# Side-chain swaps in a minibinder against YjhB

The target was the ADP-ribose pyrophosphatase YjhB (NUDIX family) from Kitasatospora.

Target sequence: MADRVLTSTAAGVYIPRTDGKVLLVHHARSNTWVVPGGKGEKETPWQCADREAREELGIPVAIARLLTVHHVTGRKPLYRGAEMNPGAYPCHIFTFLGSLHPGDEHQIKLPADELLAWTWYDPQEAANTPGLMEETNAANLLACHKAWAAGDGGAYLEDGLAL

Starting binder sequence: MSLEDEIKSVGDFTEEQVKFLVRLFRFAKKYPENWKNFSFADLKLLLKNSGGPNPIFPDISDEDIKKLYELFKKYLKEK

A model of the two together, with the target as the first chain:
Amino acid sequence: MADRVLTSTAAGVYIPRTDGKVLLVHHARSNTWVVPGGKGEKETPWQCADREAREELGIPVAIARLLTVHHVTGRKPLYRGAEMNPGAYPCHIFTFLGSLHPGDEHQIKLPADELLAWTWYDPQEAANTPGLMEETNAANLLACHKAWAAGDGGAYLEDGLAL
Amino acid sequence: MSLEDEIKSVGDFTEEQVKFLVRLFRFAKKYPENWKNFSFADLKLLLKNSGGPNPIFPDISDEDIKKLYELFKKYLKEK
Repeated sequence: MADRVLTSTAAGVYIPRTDGKVLLVHHARSNTWVVPGGKGEKETPWQCADREAREELGIPVAIARLLTVHHVTGRKPLYRGAEMNPGAYPCHIFTFLGSLHPGDEHQIKLPADELLAWTWYDPQEAANTPGLMEETNAANLLACHKAWAAGDGGAYLEDGLAL
Repeated sequence: MSLEDEIKSVGDFTEEQVKFLVRLFRFAKKYPENWKNFSFADLKLLLKNSGGPNPIFPDISDEDIKKLYELFKKYLKEK
């Protein structure tokens, strides 16, 4: 019997504002900015994105089409000199398009034991500012931006490289 | 002197701002390997880009950020 490779699942939500900025949260443990999201449990990737968005933002988030699937095979050197403990690798990260109901951003409440801050950030600036985002997450953010701006389609990435 | 008291000595912060700073310092101490290279520029960016449509630190001066950063470095070196 051949050994099968176990791959963990994570999911997140790319929530654009009409001016093109994206909703990012500051993940305190890793000291990096990321889209809302987290590791999968006994659930589908869509269910994971929905659950994590509601838990991390404290409000309803409409989850729509898939923007990216990203296969991350292992540890990346950390910009900030610390090992991020990203959980099990390899990992498939599913990032979906999401939206807020008008006005709900004023009701965002972050889980104080996990997230320090949130803001609307220009995706190009966030991805290209050294140390702000982990490299594979930064590449994924730009792929999400491109897929959202195009109005259809999406991208598949491996370790930060769109294929 | 408590961390809260030390932070309050830096400037005239609201209770919400003090709570944020206490959380920031405590997280950094809890995960020191991920925060050890956190720079002044990183702190400024974090403070200026928090809070969404209601920024937590809308008017914080570079002088106060520098004082907070010096306190942050001191706090991380303590046991």

All structures and binding effects described here were predicted by computation, and none was measured in a laboratory.

## Trial 1: p.Val10Gly + p.Phe20Ala

The pair p.Val10Gly + p.Phe20Ala was predicted to weaken binding greatly relative to the template, meaning the best design so far, here the starting sequence. In the binder's second helix, Phe20 had rested against target Leu116, and the much smaller alanine kept no steady contact. Position 10 had none before or after, although glycine could have destabilized the first helix. Either swap might explain the loss, and neither was kept.

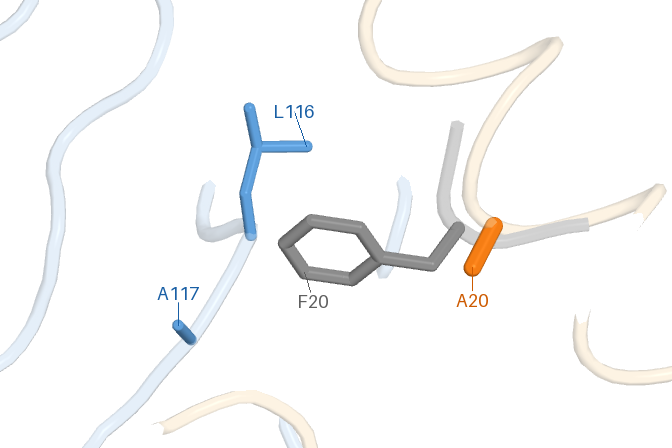
The p.Phe20Ala swap, with the old side chain in gray, the new one in orange, and target Leu116 and Ala117 in blue. The close-ups each come from a single predicted structure, whose polar contacts are dashed; the text goes by what most predictions agree on, which may be fewer bonds.

## Trial 2: p.Asn34Arg + p.Gly52Tyr

With p.Asn34Arg + p.Gly52Tyr, the design came out behind in the prediction, and the template stood. Both swaps lay in binder loops. Arg34 preserved contacts with target Ser30 and Asn31 but lost asparagine's hydrogen bond to the Arg29 backbone. Tyr52 lay against target Trp118 and Trp120, giving up glycine's backbone-to-backbone bond with Trp118. The added aromatic contact apparently did not repay these losses.

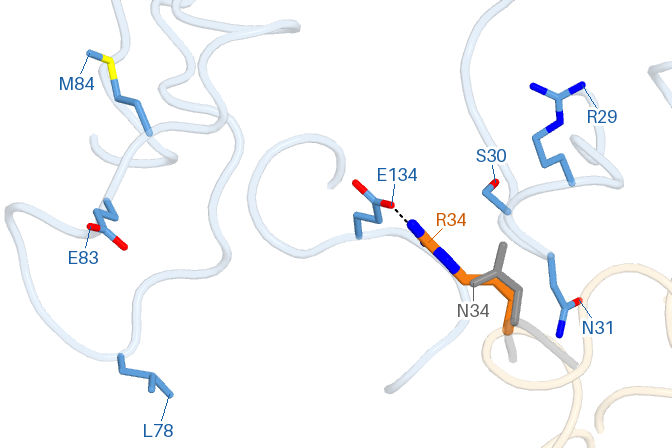
The p.Asn34Arg swap beside target Arg29, Ser30 and Asn31.

## Trial 3: p.Leu24Phe + p.Leu45Arg

The combination p.Leu24Phe + p.Leu45Arg was predicted to be strongly deleterious and was dropped. In the binder's second helix, Phe24 pressed against target Leu116, which leucine had only grazed. In the third, Arg45 retained contact with target Tyr121, added a hydrogen bond to it and reached Leu132. These gains did not explain the outcome.

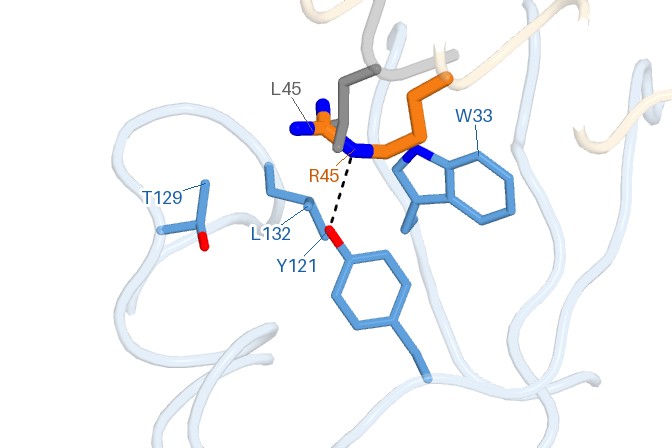
The p.Leu45Arg swap among target Trp33, Tyr121, Thr129 and Leu132.

## Trial 4: p.Leu24Asp + p.Leu46Ala

The prediction put p.Leu24Asp + p.Leu46Ala far behind the template, which was retained. Binder Leu24 had brushed target Leu116, while Leu46, in the third helix, had nestled against target His26 and Trp33. The variant could not be placed reliably, so its contacts were unknown. Plausible costs were a charge beside a nonpolar surface and a gap beside the target's rings.

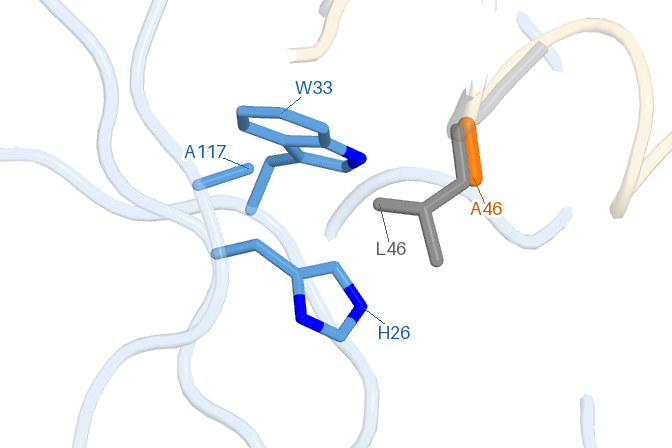
The p.Leu46Ala swap, with the variant overlaid on the template's pose, near target His26, Trp33 and Ala117.

## Trial 5: p.Lys36Leu + p.Gly52Phe

Much weaker binding was predicted for p.Lys36Leu + p.Gly52Phe, and both swaps were discarded. Binder loop position 36 had no lasting target contact in either form. Phe52 leaned on target Trp118 and still made a backbone hydrogen bond to it, so the contacts offered no clear cause. Glycine permits backbone angles that other residues resist, and this loop may have depended on that freedom.

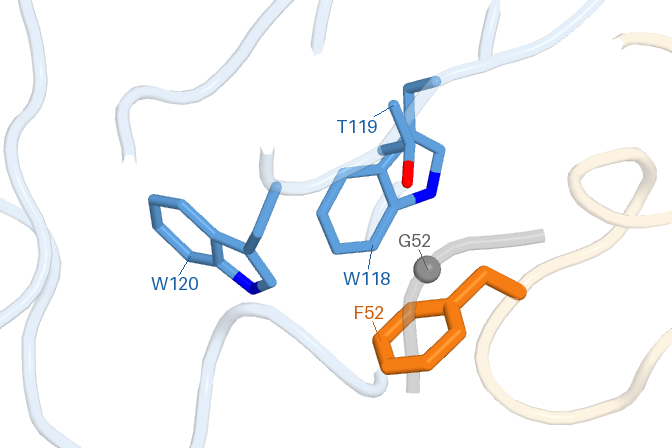
The p.Gly52Phe swap beside target Trp118, Thr119 and Trp120.

## Trial 6: p.Ser50Gln + p.Gly51Ile

The adjacent swaps p.Ser50Gln + p.Gly51Ile came out far behind in the prediction and were not kept. The original loop residues had only skimmed the target near Trp118. Gln50 now made a backbone hydrogen bond to target Thr119, and Ile51 met target Ala117, but binder Asn49 lost its contact with Thr119. The larger side chains may have distorted the loop's fit along this target strand.

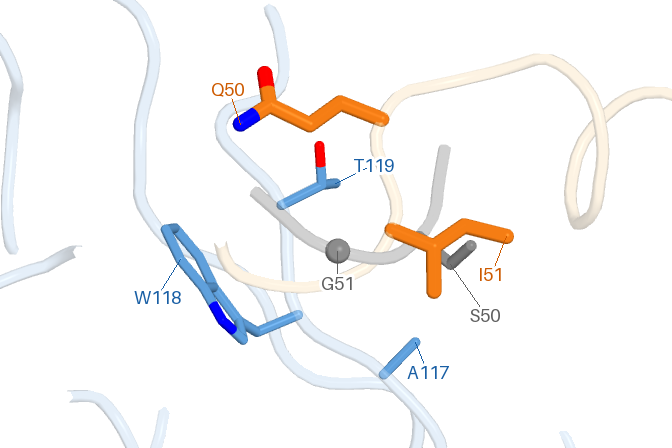
The p.Ser50Gln + p.Gly51Ile swaps along target Ala117, Trp118 and Thr119.

## Trial 7: p.Phe27Tyr + p.Glu33Gln

Introducing p.Phe27Tyr + p.Glu33Gln was predicted to weaken binding, leaving the template unchanged. Tyr27, in the binder's second helix, kept phenylalanine's contacts with target Ala28, Asp113 and Leu116 and added hydrogen bonds to the Asp113 and Glu114 backbone. In the following binder loop, Gln33 lost glutamate's faint contact with target Arg80. A hydroxyl must shed water to enter an interface, so its new bonds may have brought no net gain.

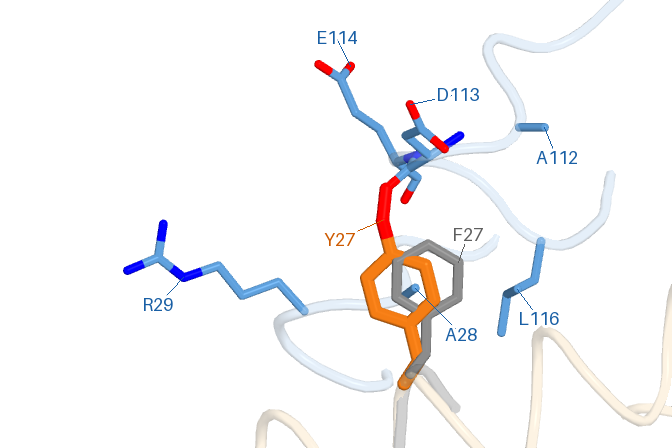
The p.Phe27Tyr swap among target Ala28, Asp113, Glu114 and Leu116.

## Trial 8: p.Phe27Tyr + p.Lys36Asn

The pairing p.Phe27Tyr + p.Lys36Asn was predicted to be deleterious and was set aside. Binder Tyr27 touched target Ala28 and Asp113 and bonded to the latter's backbone, but lost Leu116. Binder position 36 again made no steady contact. Two setbacks with different partners cast suspicion on tyrosine, although it was never tested alone.

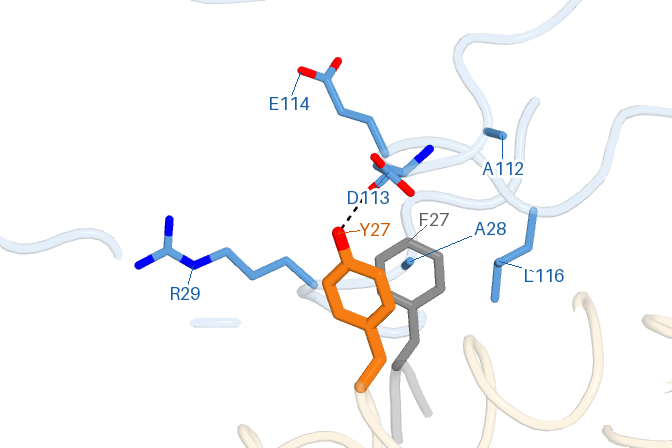
The p.Phe27Tyr swap near target Ala28, Asp113 and Leu116.

## Trial 9: p.Arg23Ile + p.Asp42Glu

Together, p.Arg23Ile + p.Asp42Glu were predicted to be roughly neutral, so the template stayed. Arg23, in the binder's second helix, had lain against target Ala112 and Leu116 and hydrogen-bonded to the Leu115 backbone. Isoleucine lost that bond and kept only glancing contact. Meanwhile Glu42, in the third helix, formed a salt bridge with target Arg80. The loss and gain may have cancelled, or both may have mattered little.

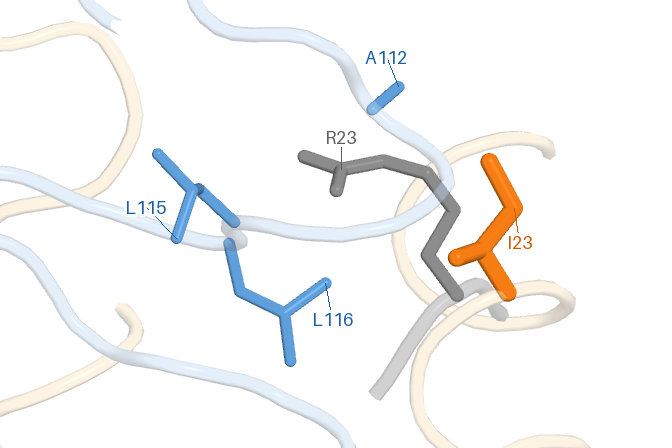
The p.Arg23Ile swap beside target Ala112, Leu115 and Leu116.

## Trial 10: p.Asn37Ser + p.Gly52Met

The variant carrying p.Asn37Ser + p.Gly52Met fell behind in the prediction and was dropped. Binder loop position 37 had no stable target contact before or after. Met52 lay against target Trp118 and retained a backbone hydrogen bond to it. As with tyrosine and phenylalanine, extra contact accompanied a poorer result, suggesting that glycine's small size or flexibility mattered more.

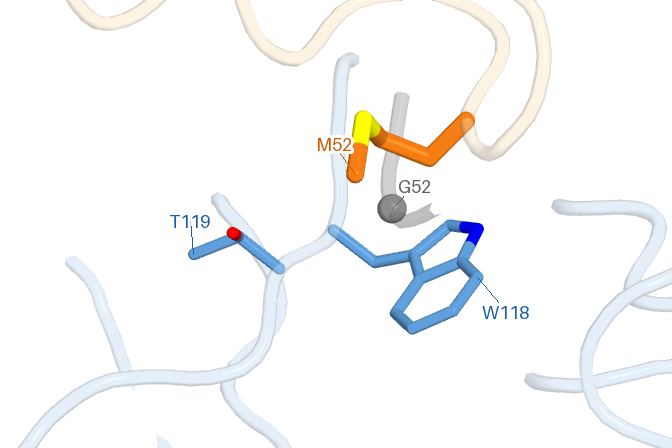
The p.Gly52Met swap next to target Trp118 and Thr119.

## Trial 11: p.Phe27Leu + p.Pro53Asp

The pair p.Phe27Leu + p.Pro53Asp was predicted to strengthen binding, and this variant became the template. Binder Leu27 preserved the contacts with target Ala28, Asp113 and Leu116 without an aromatic ring. In the binder's loop, Asp53 exchanged proline's contacts with target Glu105, His106 and Trp118 for a salt bridge with Arg17, despite lying near the like charge of Glu105.

Elsewhere, binder Arg23 gained a hydrogen bond to the backbone of target Leu116, and binder Leu24 settled against that residue. The new charge pair, a closer fit of the second helix, or both could have supplied the benefit.

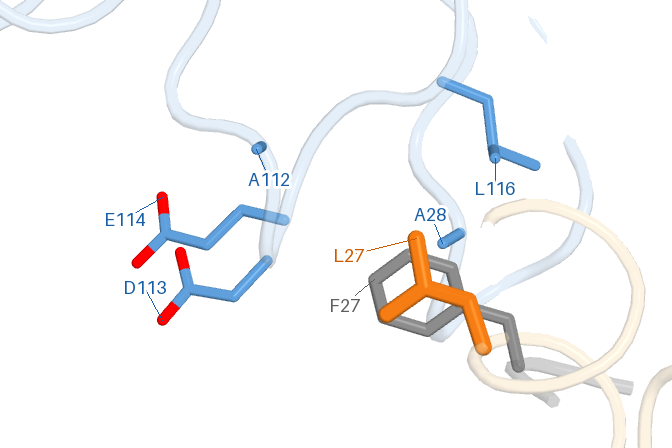
The p.Phe27Leu swap among target Ala28, Asp113 and Leu116.

## Trial 12: p.Leu27Glu + p.Asn34Asp

Against the new template, p.Leu27Glu + p.Asn34Asp was predicted to be highly deleterious, and neither swap was retained. Binder Glu27 lost target Leu116 and scarcely reached Ala28 and Asp113, plausibly because a carboxylate suited neither nonpolar nor acidic neighbors. Binder Asp34 lost hydrogen bonds to the target backbone at Arg29 and Ala82. It formed a salt bridge with target Arg80, but binder Asp42 lost its own bridge to that residue. The recent gains at binder Arg23 and Leu24 also disappeared.

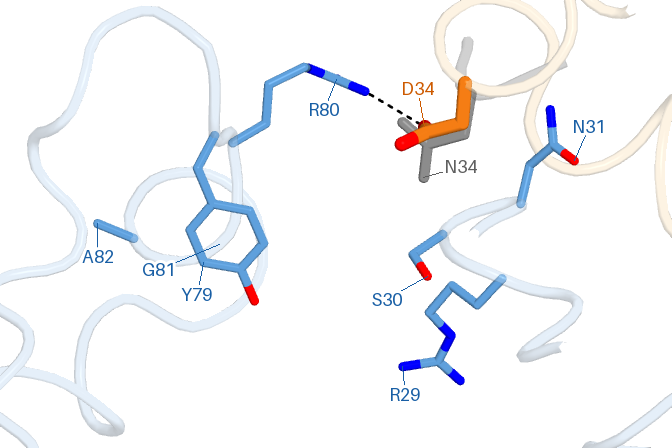
The p.Asn34Asp swap near target Arg29, Ser30, Asn31, Arg80 and Ala82.

## Trial 13: p.Leu45Arg + p.Asn49Met

With p.Leu45Arg + p.Asn49Met, the design came out ahead in the prediction and became the template. In the binder's third helix, Arg45 rested on target Thr129, which leucine had only brushed. Met49 kept contact with target Trp33 and Tyr121, reached Leu132 and made a backbone hydrogen bond to Thr119. Binder Phe20 gained contact with target Ala117, and the backbone bond to target Trp118 shifted from binder Gly52 to Gly51.

Flexible, nonpolar methionine probably suited its largely hydrophobic surroundings, but neither swap was isolated. Arg45 had also appeared in the large setback of trial 3, so that difference may have reflected its partner swap or the changed template.

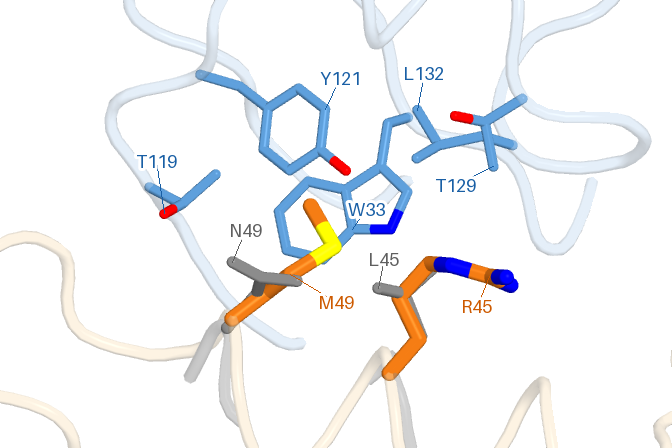
The p.Leu45Arg + p.Asn49Met swaps among target Trp33, Thr119, Tyr121, Thr129 and Leu132.

## Trial 14: p.Phe20Asn + p.Gly52His

Predicted binding weakened sharply with p.Phe20Asn + p.Gly52His, so the template stood. Binder Asn20 lost phenylalanine's contacts with target Leu116 and Ala117, although binder Leu27 and Trp35 now reached Leu116. His52 leaned on target Trp118, which glycine had only skimmed in this template. Both swaps fitted earlier patterns, and the cost could have come from lost nonpolar surface, a constrained loop or both.

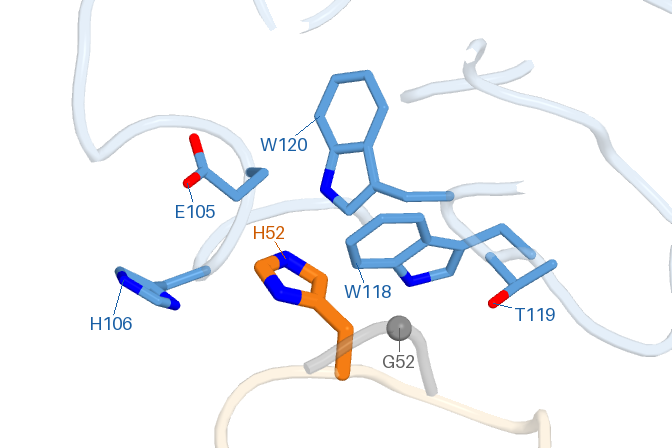
The p.Gly52His swap near target His106, Trp118, Thr119 and Trp120.

## Trial 15: p.Phe20Leu + p.Glu33Asp

The prediction placed p.Phe20Leu + p.Glu33Asp behind the template, and the pair was not adopted. Binder Leu20 only grazed target Leu116 and lost Ala117, while binder position 33 traded a marginal contact with target Ala82 for one with Arg80. Binder Leu27 and Trp35 again reached target Leu116, and binder Phe38 lost target Asn31. Nonpolar character alone seemed insufficient at position 20, where a broad ring may have fitted better.

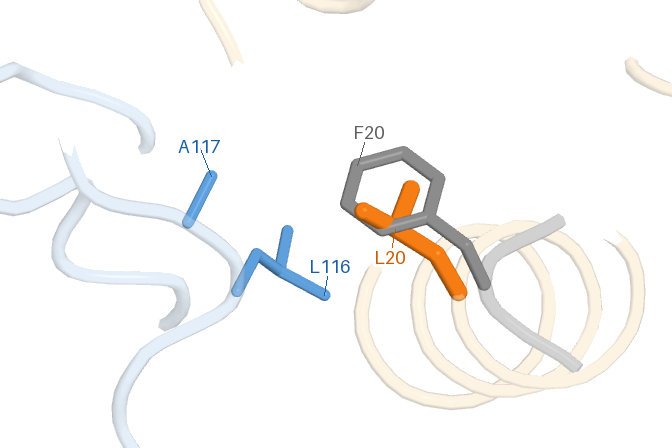
The p.Phe20Leu swap beside target Leu116 and Ala117.

## The final design: p.Phe27Leu + p.Leu45Arg + p.Asn49Met + p.Pro53Asp

The best design combined the swaps from trials 11 and 13. It came out far ahead of the starting binder in the prediction, and its interface was modelled with confidence.

Final binder sequence: MSLEDEIKSVGDFTEEQVKFLVRLFRLAKKYPENWKNFSFADLKRLLKMSGGDNPIFPDISDEDIKKLYELFKKYLKEK

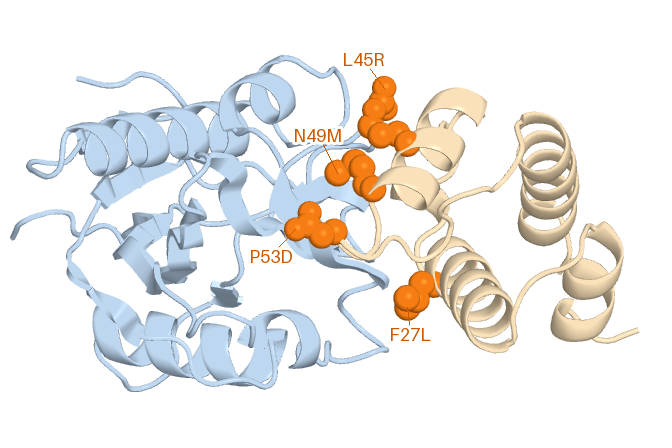
The final complex, with the target in pale blue, the binder in pale orange and the side chains changed from the start as orange spheres.

## What the predictions favored against YjhB

Because swaps came in pairs, preferences at single positions remained inferences. The predictions favored nonpolar cover around target Leu116 and Ala28, supplied by binder Phe20, Leu24 and Leu27. A second nonpolar group placed binder Trp35 and Leu46 against target His26, Leu46 and Met49 against target Trp33, and Met49 against target Tyr121 and Leu132.

Polar contacts surrounded these patches. Binder Arg23 and Asn34 hydrogen-bonded to the target backbone, while binder Asp42 and Asp53 paired with target Arg80 and Arg17, respectively. Binder Arg45 was accommodated alongside Met49, and glycine was favored at binder positions 51 and 52, where the loop ran along target Trp118.

The changes to avoid, according to the predictions, were smaller side chains at binder positions 20 and 46, aspartate or phenylalanine at 24, tyrosine or glutamate at 27, a charge at 34, and added bulk at 50 to 52. Extra contacts alone were a poor guide, since several variants gained them and still fell behind.